The surface this nanobody covered was a patch of a DUF6968 domain-containing protein from Hyphomicrobiales, where strands and a helical stretch lie together, bordered by loops. The patch mixes methionines, valines and alanines with polar and charged side chains.

Target sequence: MIMLTHTLFLNRPEGEIRIEIRIHKPAPKDGCWACAFEIDWPEETKTMSGAGVDALQALVVSLQMIGVQIYTSSYHHDGALRAYEGQEGYGFPVSRNVRDMLIGVDKIYL

Starting nanobody: QLQLQESGPGLVKPSETLSLTCTVSGGSIIDNLYSWSWIRQPPGKGLEWIGHIFYFASPRYNPSLENRVTISVDTSKNQFSLKLSSVTAADTAVYYCARKLGGFEEDRPPDYRGQGTLVTVSS

In silico complex, binder last:
Amino acid sequence: MIMLTHTLFLNRPEGEIRIEIRIHKPAPKDGCWACAFEIDWPEETKTMSGAGVDALQALVVSLQMIGVQIYTSSYHHDGALRAYEGQEGYGFPVSRNVRDMLIGVDKIYL
Amino acid sequence: QLQLQESGPGLVKPSETLSLTCTVSGGSIIDNLYSWSWIRQPPGKGLEWIGHIFYFASPRYNPSLENRVTISVDTSKNQFSLKLSSVTAADTAVYYCARKLGGFEEDRPPDYRGQGTLVTVSS
Repeated sequence: MIMLTHTLFLNRPEGEIRIEIRIHKPAPKDGCWACAFEIDWPEETKTMSGAGVDALQALVVSLQMIGVQIYTSSYHHDGALRAYEGQEGYGFPVSRNVRDMLIGVDKIYL
Repeated sequence: QLQLQESGPGLVKPSETLSLTCTVSGGSIIDNLYSWSWIRQPPGKGLEWIGHIFYFASPRYNPSLENRVTISVDTSKNQFSLKLSSVTAADTAVYYCARKLGGFEEDRPPDYRGQGTLVTVSS
């Protein structure tokens, strides 16, 4: 069950591509909680789940995992990816070991 | 810069307990994003998943092994361990510890794996 969506925009020579991120409602799984998400990268949809001791932790972990996927992608490294007009950052936190890669509003608020 | 290193005896007698430790450096075992797993490769065969653990939850095991296997975490030493009881020659394999982002997508490979350690079960 999709709980929310977020859109990134990828600049390519042939035009702008919309990349949908879908975050599912956390659910019990294997004695803990799982929060599934999909990222519709142009070449393949990435499907993963964050885990937590409760629904909130699973959600927070999944948000951090999404952030890590974005910041370690070639699309971010190539400078072709944005979420917001006229500013940097994507709206997702990252794990502690990736925090030095944050830019723009992500660096300020996340 | 993350490194995983397996350690433990390379020779175990039949019916005894195989015991291995994975030491994690360049990262933290209490990181919520990752699960920590043991896998093995018997001679001439493919990789077999033994089990995994999130530091905050009970371990999960391969059903074929679950009666004999224990995976645990020592957060103070930044280590996790494997015990496999009642071993036979069929348990001879190269044993690897590994880290995986998340832990529910079984067909997704780990992002880091140790070099592996050969454990031989022999009289």

A script chose the replacements, and each variant was built on and compared with the best design so far, called the template. Every structure and every effect on binding was a computed prediction, and none was measured. Residues are numbered sequentially along each chain, not by an antibody scheme. The first template was the starting nanobody, which the model could not place reliably on the target.

## Variant 1: E105D

For the E105D variant, the interface was predicted to bind about the same as the template's. The replacement shortened an acidic side chain in CDR3, the third binding loop, by one carbon while keeping its charge. The binder's new Asp105 found no consistent partner on the target, and the change was not kept.

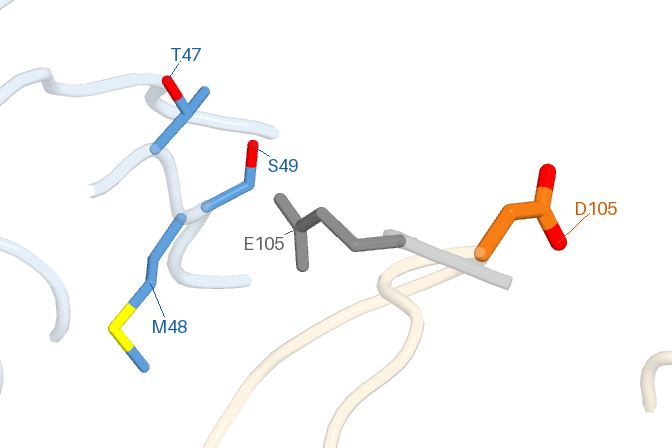
E105D, with the old side chain in gray, the new one in orange, and target residues Thr47, Met48 and Ser49 in blue. Only one of the repeated predictions is pictured each time, with dashes for its possible hydrogen bonds; a bond that most other predictions lack is treated as absent in the text.

## Variant 2: F56N

Introducing F56N into the binder decreased its predicted affinity for the target. An aromatic ring in CDR2 became a small polar amide. Neither design had a dependable placement, so lost hydrophobic surface was only a plausible explanation.

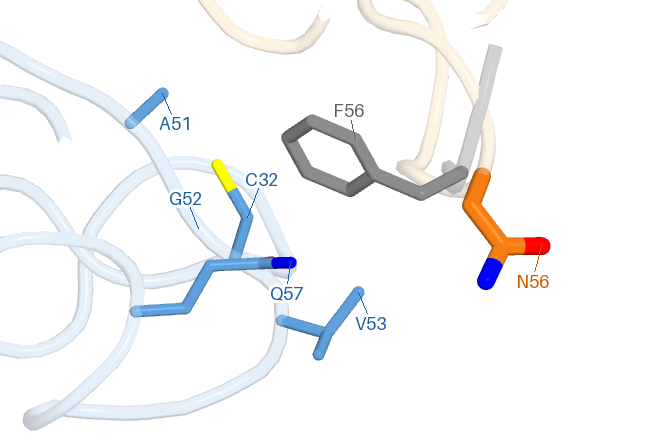
F56N beside target residues Cys32, Ala51, Gly52, Val53 and Gln57.

## Variant 3: F104Y

The binder bearing F104Y was expected to stick to the target less well than the template. Tyrosine added just a hydroxyl to this CDR3 ring. Burying a hydroxyl without a hydrogen-bond partner is costly, but the complex was too uncertain to show whether that happened.

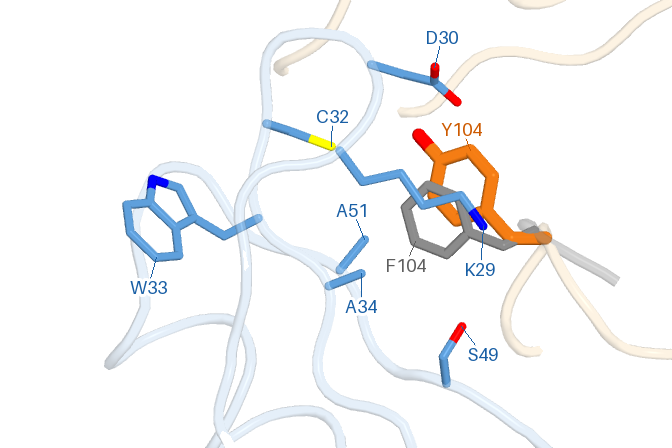
F104Y among target residues including Lys29, Cys32, Ala34, Ser49 and Ala51.

## Variant 4: D31G/F56Y/F104N

Per the model, D31G/F56Y/F104N probably lowered affinity for the target. CDR1 lost a negative charge, the CDR2 ring gained a hydroxyl, and a CDR3 ring became an amide. With three simultaneous changes and no trustworthy contacts, the blame could not be assigned.

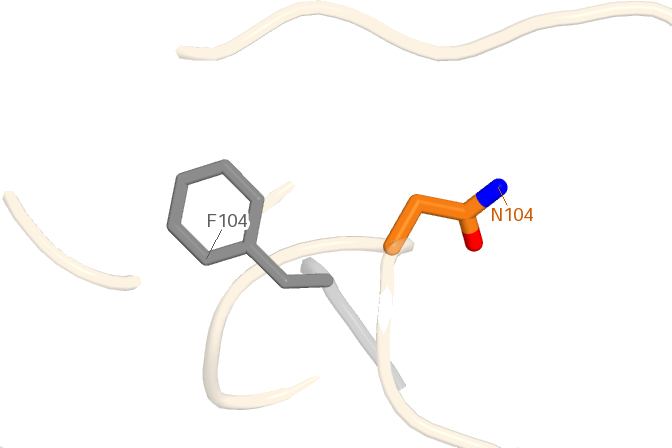
F104N, with the old binder laid onto the new pose and no target residue near enough to draw.

## Variant 5: L33D

It seemed that L33D left predicted affinity lower. A hydrophobic CDR1 side chain gave way to a charged one, which is harder to pull out of water. That may have mattered, although the binder's position remained unresolved.

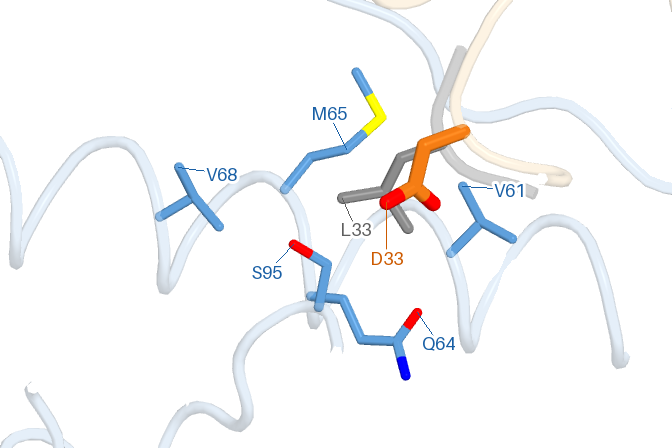
L33D with target residues Val61, Gln64, Met65, Val68 and Ser95.

## Variant 6: I30R/E105D/R108D

For the I30R/E105D/R108D variant, computed binding was about unchanged. It added a positive charge to CDR1, and in CDR3 shortened one acid and turned an arginine into another. Rearranging these charges produced no settled complex, and the starting design remained the template.

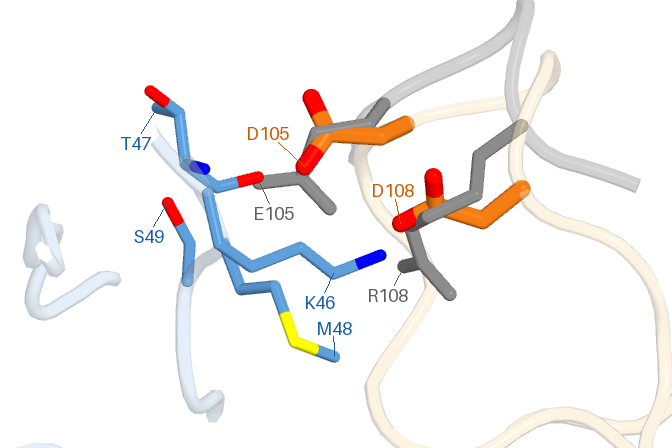
R108D and E105D near target residues Lys46, Thr47, Met48 and Ser49.

## Variant 7: F56K

Introducing F56K decreased the binder's modelled affinity. There were no reliable contacts to compare, but a long, charged lysine had now fared poorly where a short, neutral asparagine had too. Together they suggested a preference for a nonpolar ring at this CDR2 position.

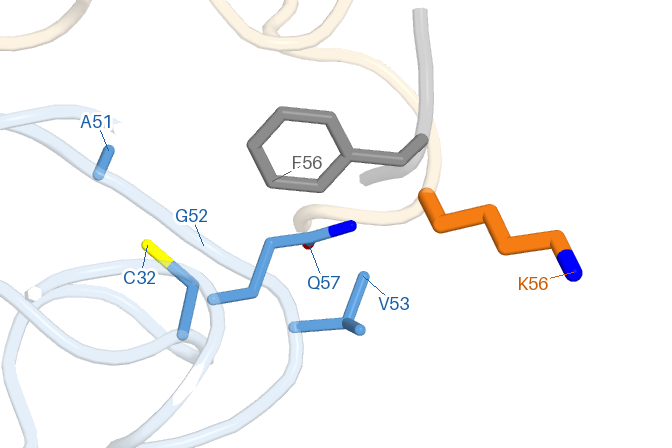
F56K with target residues Cys32, Ala51, Gly52, Val53 and Gln57.

## Variant 8: D31S/L33V/R60S

The binder bearing D31S/L33V/R60S was predicted to hold the target more weakly than the template. Serines replaced charged residues in CDR1 and CDR2, and the CDR1 leucine shrank to valine. The docking stayed ambiguous, leaving the cause unknown.

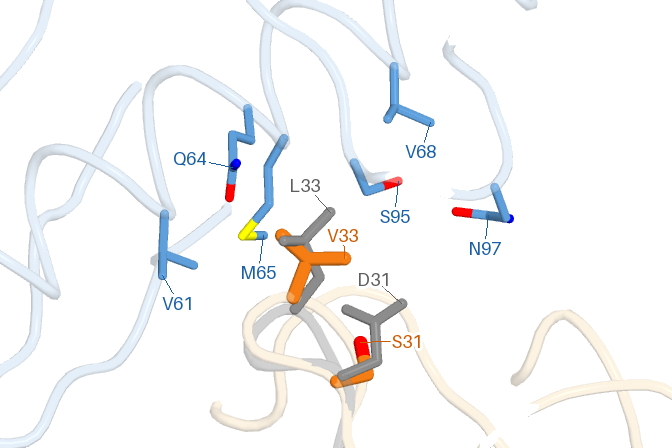
L33V and D31S with target residues Val61, Gln64, Met65, Val68, Ser95 and Asn97.

## Variant 9: L101F/E105V/R108E

According to the model, L101F/E105V/R108E probably did little to alter affinity. All three replacements lay in CDR3, adding a ring, removing an acid and reversing a positive charge. No clear binding arrangement emerged to show whether they were individually neutral or offset each other, and the template stayed.

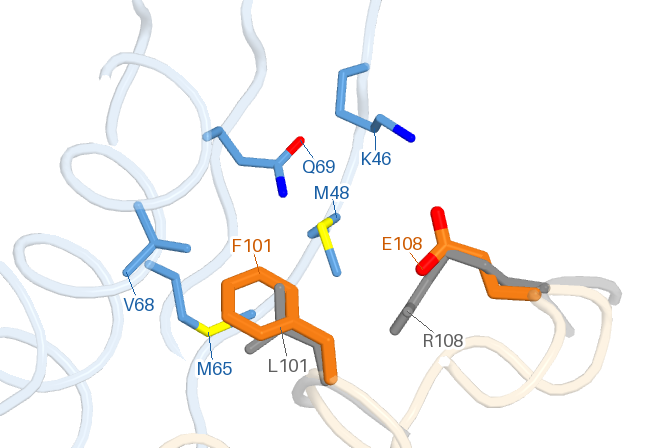
L101F and R108E with target residues Lys46, Met48, Met65, Val68 and Gln69.

## Variant 10: L101F

On its own, L101F appeared to leave predicted affinity higher. Where the leucine design had no definite placement, the binder's Phe101 now rested against the target's strand residue Met48 and helical residues Met65, Val68 and Gln69. Flexible methionines mould well around aromatic rings, so the larger, flatter side chain plausibly anchored CDR3 between strand and helix.

The result also implied that E105V and R108E, singly or together, had masked this benefit in the previous variant. L101F entered the template.

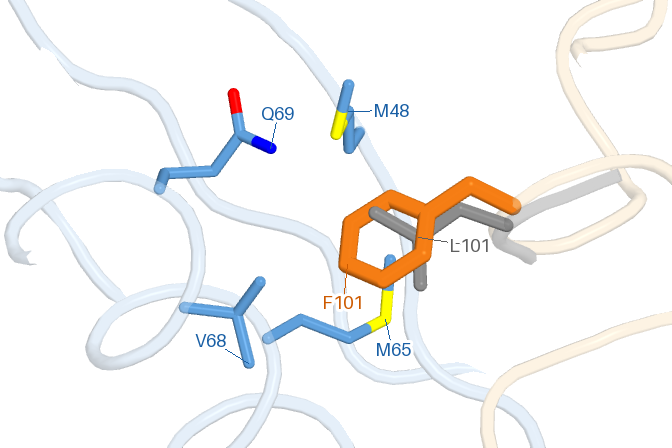
L101F with target residues Met48, Met65, Val68 and Gln69.

## Variant 11: N32D/F104H/R108Q

For the N32D/F104H/R108Q variant, the interface was computed to bind worse. In the template, the binder's Asn32 in CDR1 grazed target Ala51, Gln57 and Val61. In CDR3, Phe104 lay against target Lys29, Cys32, Ala34, Ser49 and Ala51, and Arg108 leaned on target Met48. The variant could no longer be placed with confidence. The smaller, more polar histidine was one suspect, but its effect was not isolated.

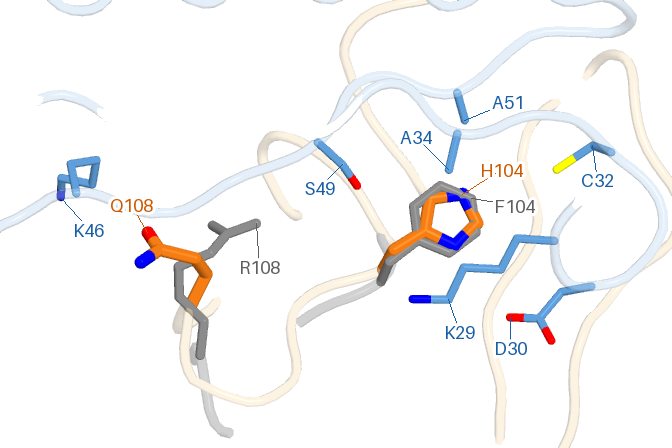
F104H and R108Q with target residues including Lys29, Cys32, Ala34, Lys46, Ser49 and Ala51.

## Variant 12: Y34W

Introducing Y34W decreased the expected affinity. The binder's Tyr34, in CDR1, had no persistent contact with the target, yet with tryptophan the whole placement became uncertain. No lost tyrosine contact explained this, though the bulkier ring may have crowded its neighbours.

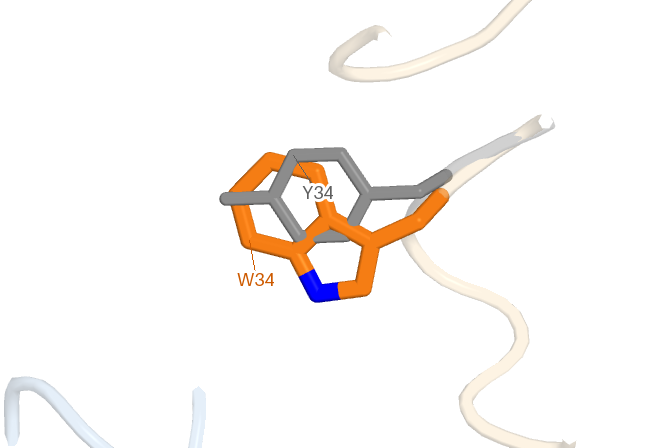
Y34W, with no target residue close enough to draw.

## Variant 13: A57G

The binder bearing A57G was predicted to stick better than the template. Neither alanine nor glycine at this CDR2 position consistently touched the target, but the neighbours gained hydrogen bonds: binder Tyr55 to target Gln57, and binder Ser58 to the backbone of target Gly31. Glycine allows backbone angles that alanine disfavors, which may have let the loop settle differently.

There were apparent costs. Binder Arg60 and Phe104 lost their packing against target Asp30 and Cys32, respectively, and binder Arg108 came near the target's similarly charged Lys46. A57G joined L101F in the template.

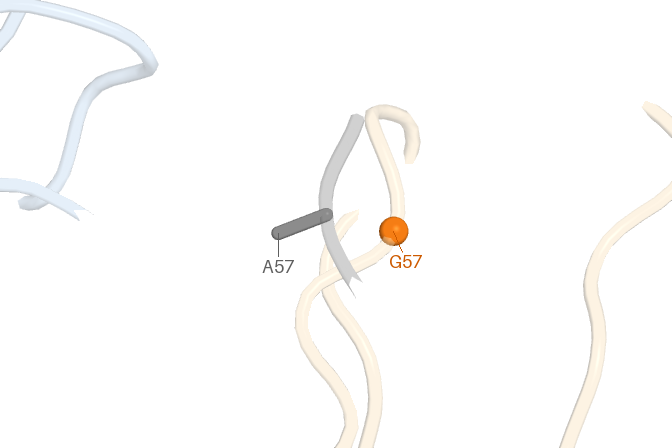
A57G, with no target residue within drawing distance.

## Variant 14: L33Y

Per the model, L33Y lowered affinity sharply. The binder's Leu33 had nestled against target Gln64, Met65 and Ser95, whereas tyrosine kept only the Ser95 contact. The longer, rigid side chain probably could not fit against the helix as leucine had.

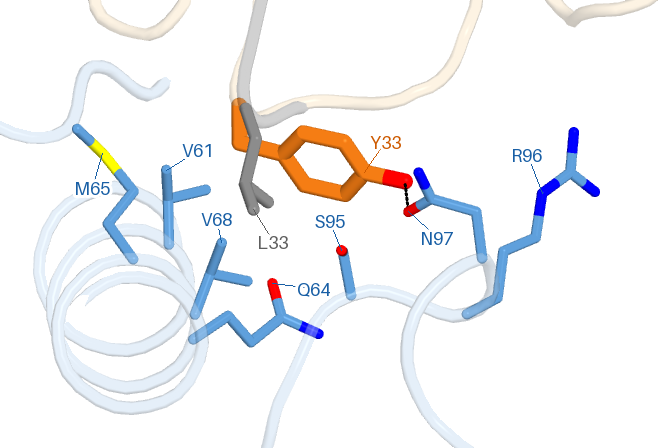
L33Y with target residues Val61, Gln64, Met65, Val68, Ser95, Arg96 and Asn97.

## Variant 15: Y34W

Tried on the template that now carried A57G, Y34W seemed to leave predicted affinity lower. The binder's Tyr34 had brushed target Asn97, and tryptophan kept no regular contact at all. In this setting, the extra aromatic surface apparently found nothing to lie against.

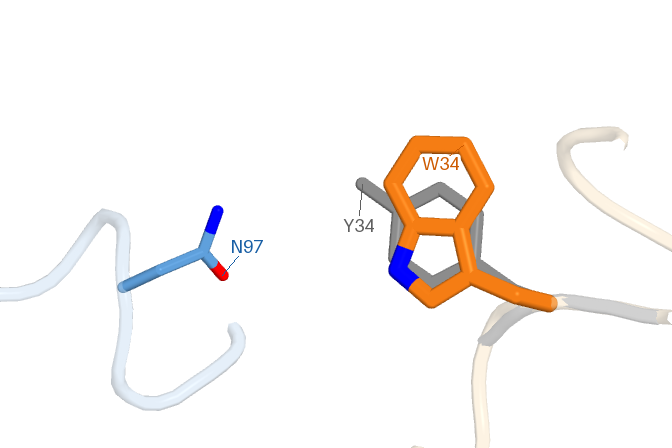
Y34W beside target residue Asn97.

## Variant 16: F104T

For the F104T variant, modelled binding was far worse. The binder's Phe104 had spread across target Lys29, Ala34, Ser49 and Ala51, all on strands. Threonine reached only Ser49, with which it formed a hydrogen bond, while binder Glu105 lost its own bond to that serine's backbone. A polar contact seemed a poor substitute for a broad ring lying over these mostly small side chains.

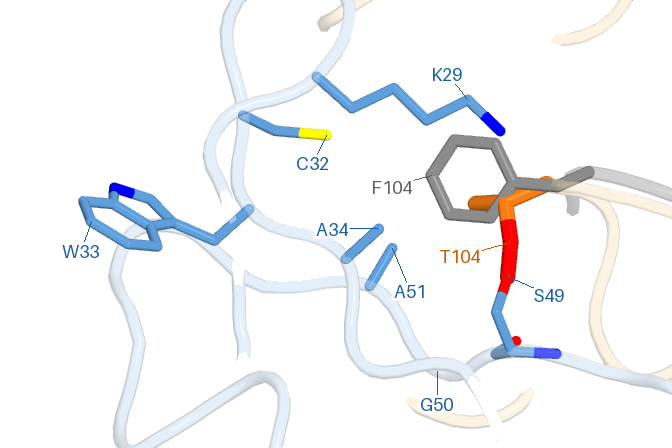
F104T with target residues including Lys29, Cys32, Ala34, Ser49 and Ala51.

## Variant 17: F56G

Introducing F56G greatly decreased predicted affinity. The binder's Phe56 had covered target Cys32, Ala51, Gly52 and Val53, a largely nonpolar patch where small residues let a ring approach closely. Without the side chain, the model lost any firm placement of the binder. The missing packing was a likely cause, perhaps compounded by the flexibility of consecutive glycines in CDR2.

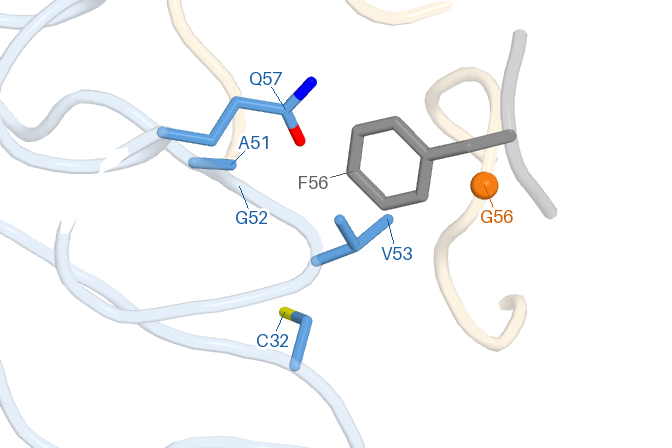
F56G with target residues Cys32, Ala51, Gly52, Val53 and Gln57.

## Variant 18: L33G/Y34W/E105D

The binder bearing L33G/Y34W/E105D was expected to stick better than the template. Its Gly33 gave up leucine's packing against target Gln64, Met65 and Ser95, and only skimmed Val61 and Met65. However, its Trp34 lay against target Ser95 and Asn97, where tyrosine had just reached Asn97. Elsewhere in CDR1, Ser28 gained a hydrogen bond to target Arg96, while binder Asp31 formed a salt bridge with that arginine and pressed against target Asn97. In CDR3, Asp105 lost glutamate's contacts with target Met48 and the Ser49 backbone.

Y34W alone had twice fared worse, so glycine may have supplied the room or flexibility for CDR1 to seat the larger ring. That remained an inference, because L33G was never tried alone. All three replacements were kept.

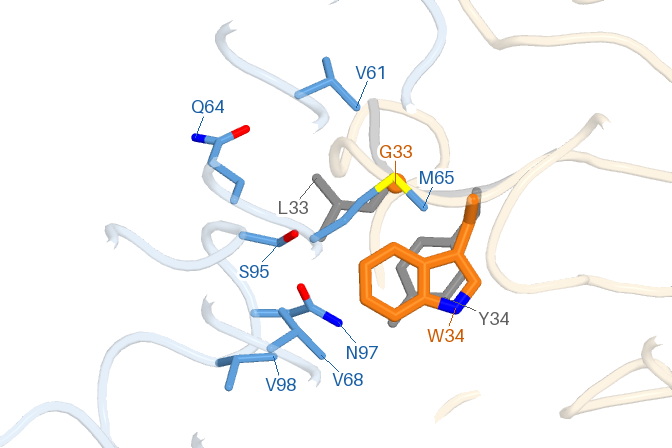
L33G and Y34W with target residues Val61, Gln64, Met65, Val68, Ser95, Asn97 and Val98.

## What this target wants from a binder

The best design carried L33G/Y34W/A57G/L101F/E105D. It was predicted to bind far better than the starting nanobody, although confidence in its modelled interface was only moderate.

Final sequence: QLQLQESGPGLVKPSETLSLTCTVSGGSIIDNGWSWSWIRQPPGKGLEWIGHIFYFGSPRYNPSLENRVTISVDTSKNQFSLKLSSVTAADTAVYYCARKFGGFDEDRPPDYRGQGTLVTVSS

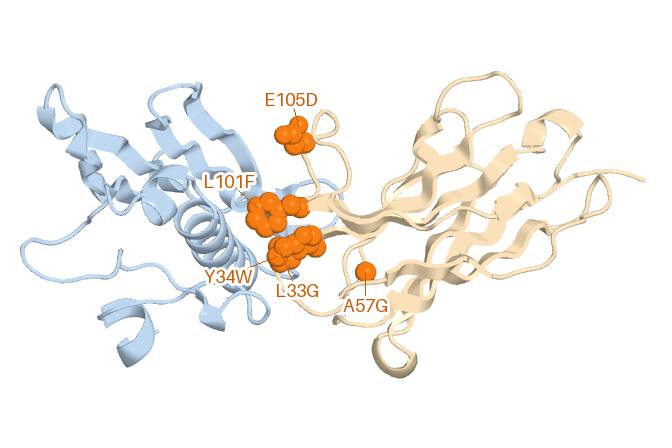
The whole final complex, with the target pale blue, the binder pale orange and the side chains that differ from the start as orange spheres.

The predictions favored three phenylalanines at the heart of the binder's interface. Phe101 lay against the target's Met48 and Met65, Phe104 covered the strand surface around target Ala34 and Ser49, and Phe56 covered target Cys32 and Ala51 through Val53.

Around them, the favored design matched the target's polar groups. Binder Asp31 and Arg60 formed salt bridges with target Arg96 and Asp30, respectively, while binder Ser28, Asn32, Tyr55 and Ser58 supplied hydrogen bonds. None of these residues was tested singly. Glycine was preferred to alanine at binder position 57, probably for loop shape, and Trp34 was favored only in the company of Gly33 and Asp105.

The predictions argued against small or polar replacements for the binder's rings at 56 and 104, and even against tyrosine at 104. They also disfavored aspartate or tyrosine at 33, and tryptophan at 34 as a lone change. Overall, they favored nonpolar rings over the target's strands and helix, with hydrogen bonds and complementary charges reaching its loops.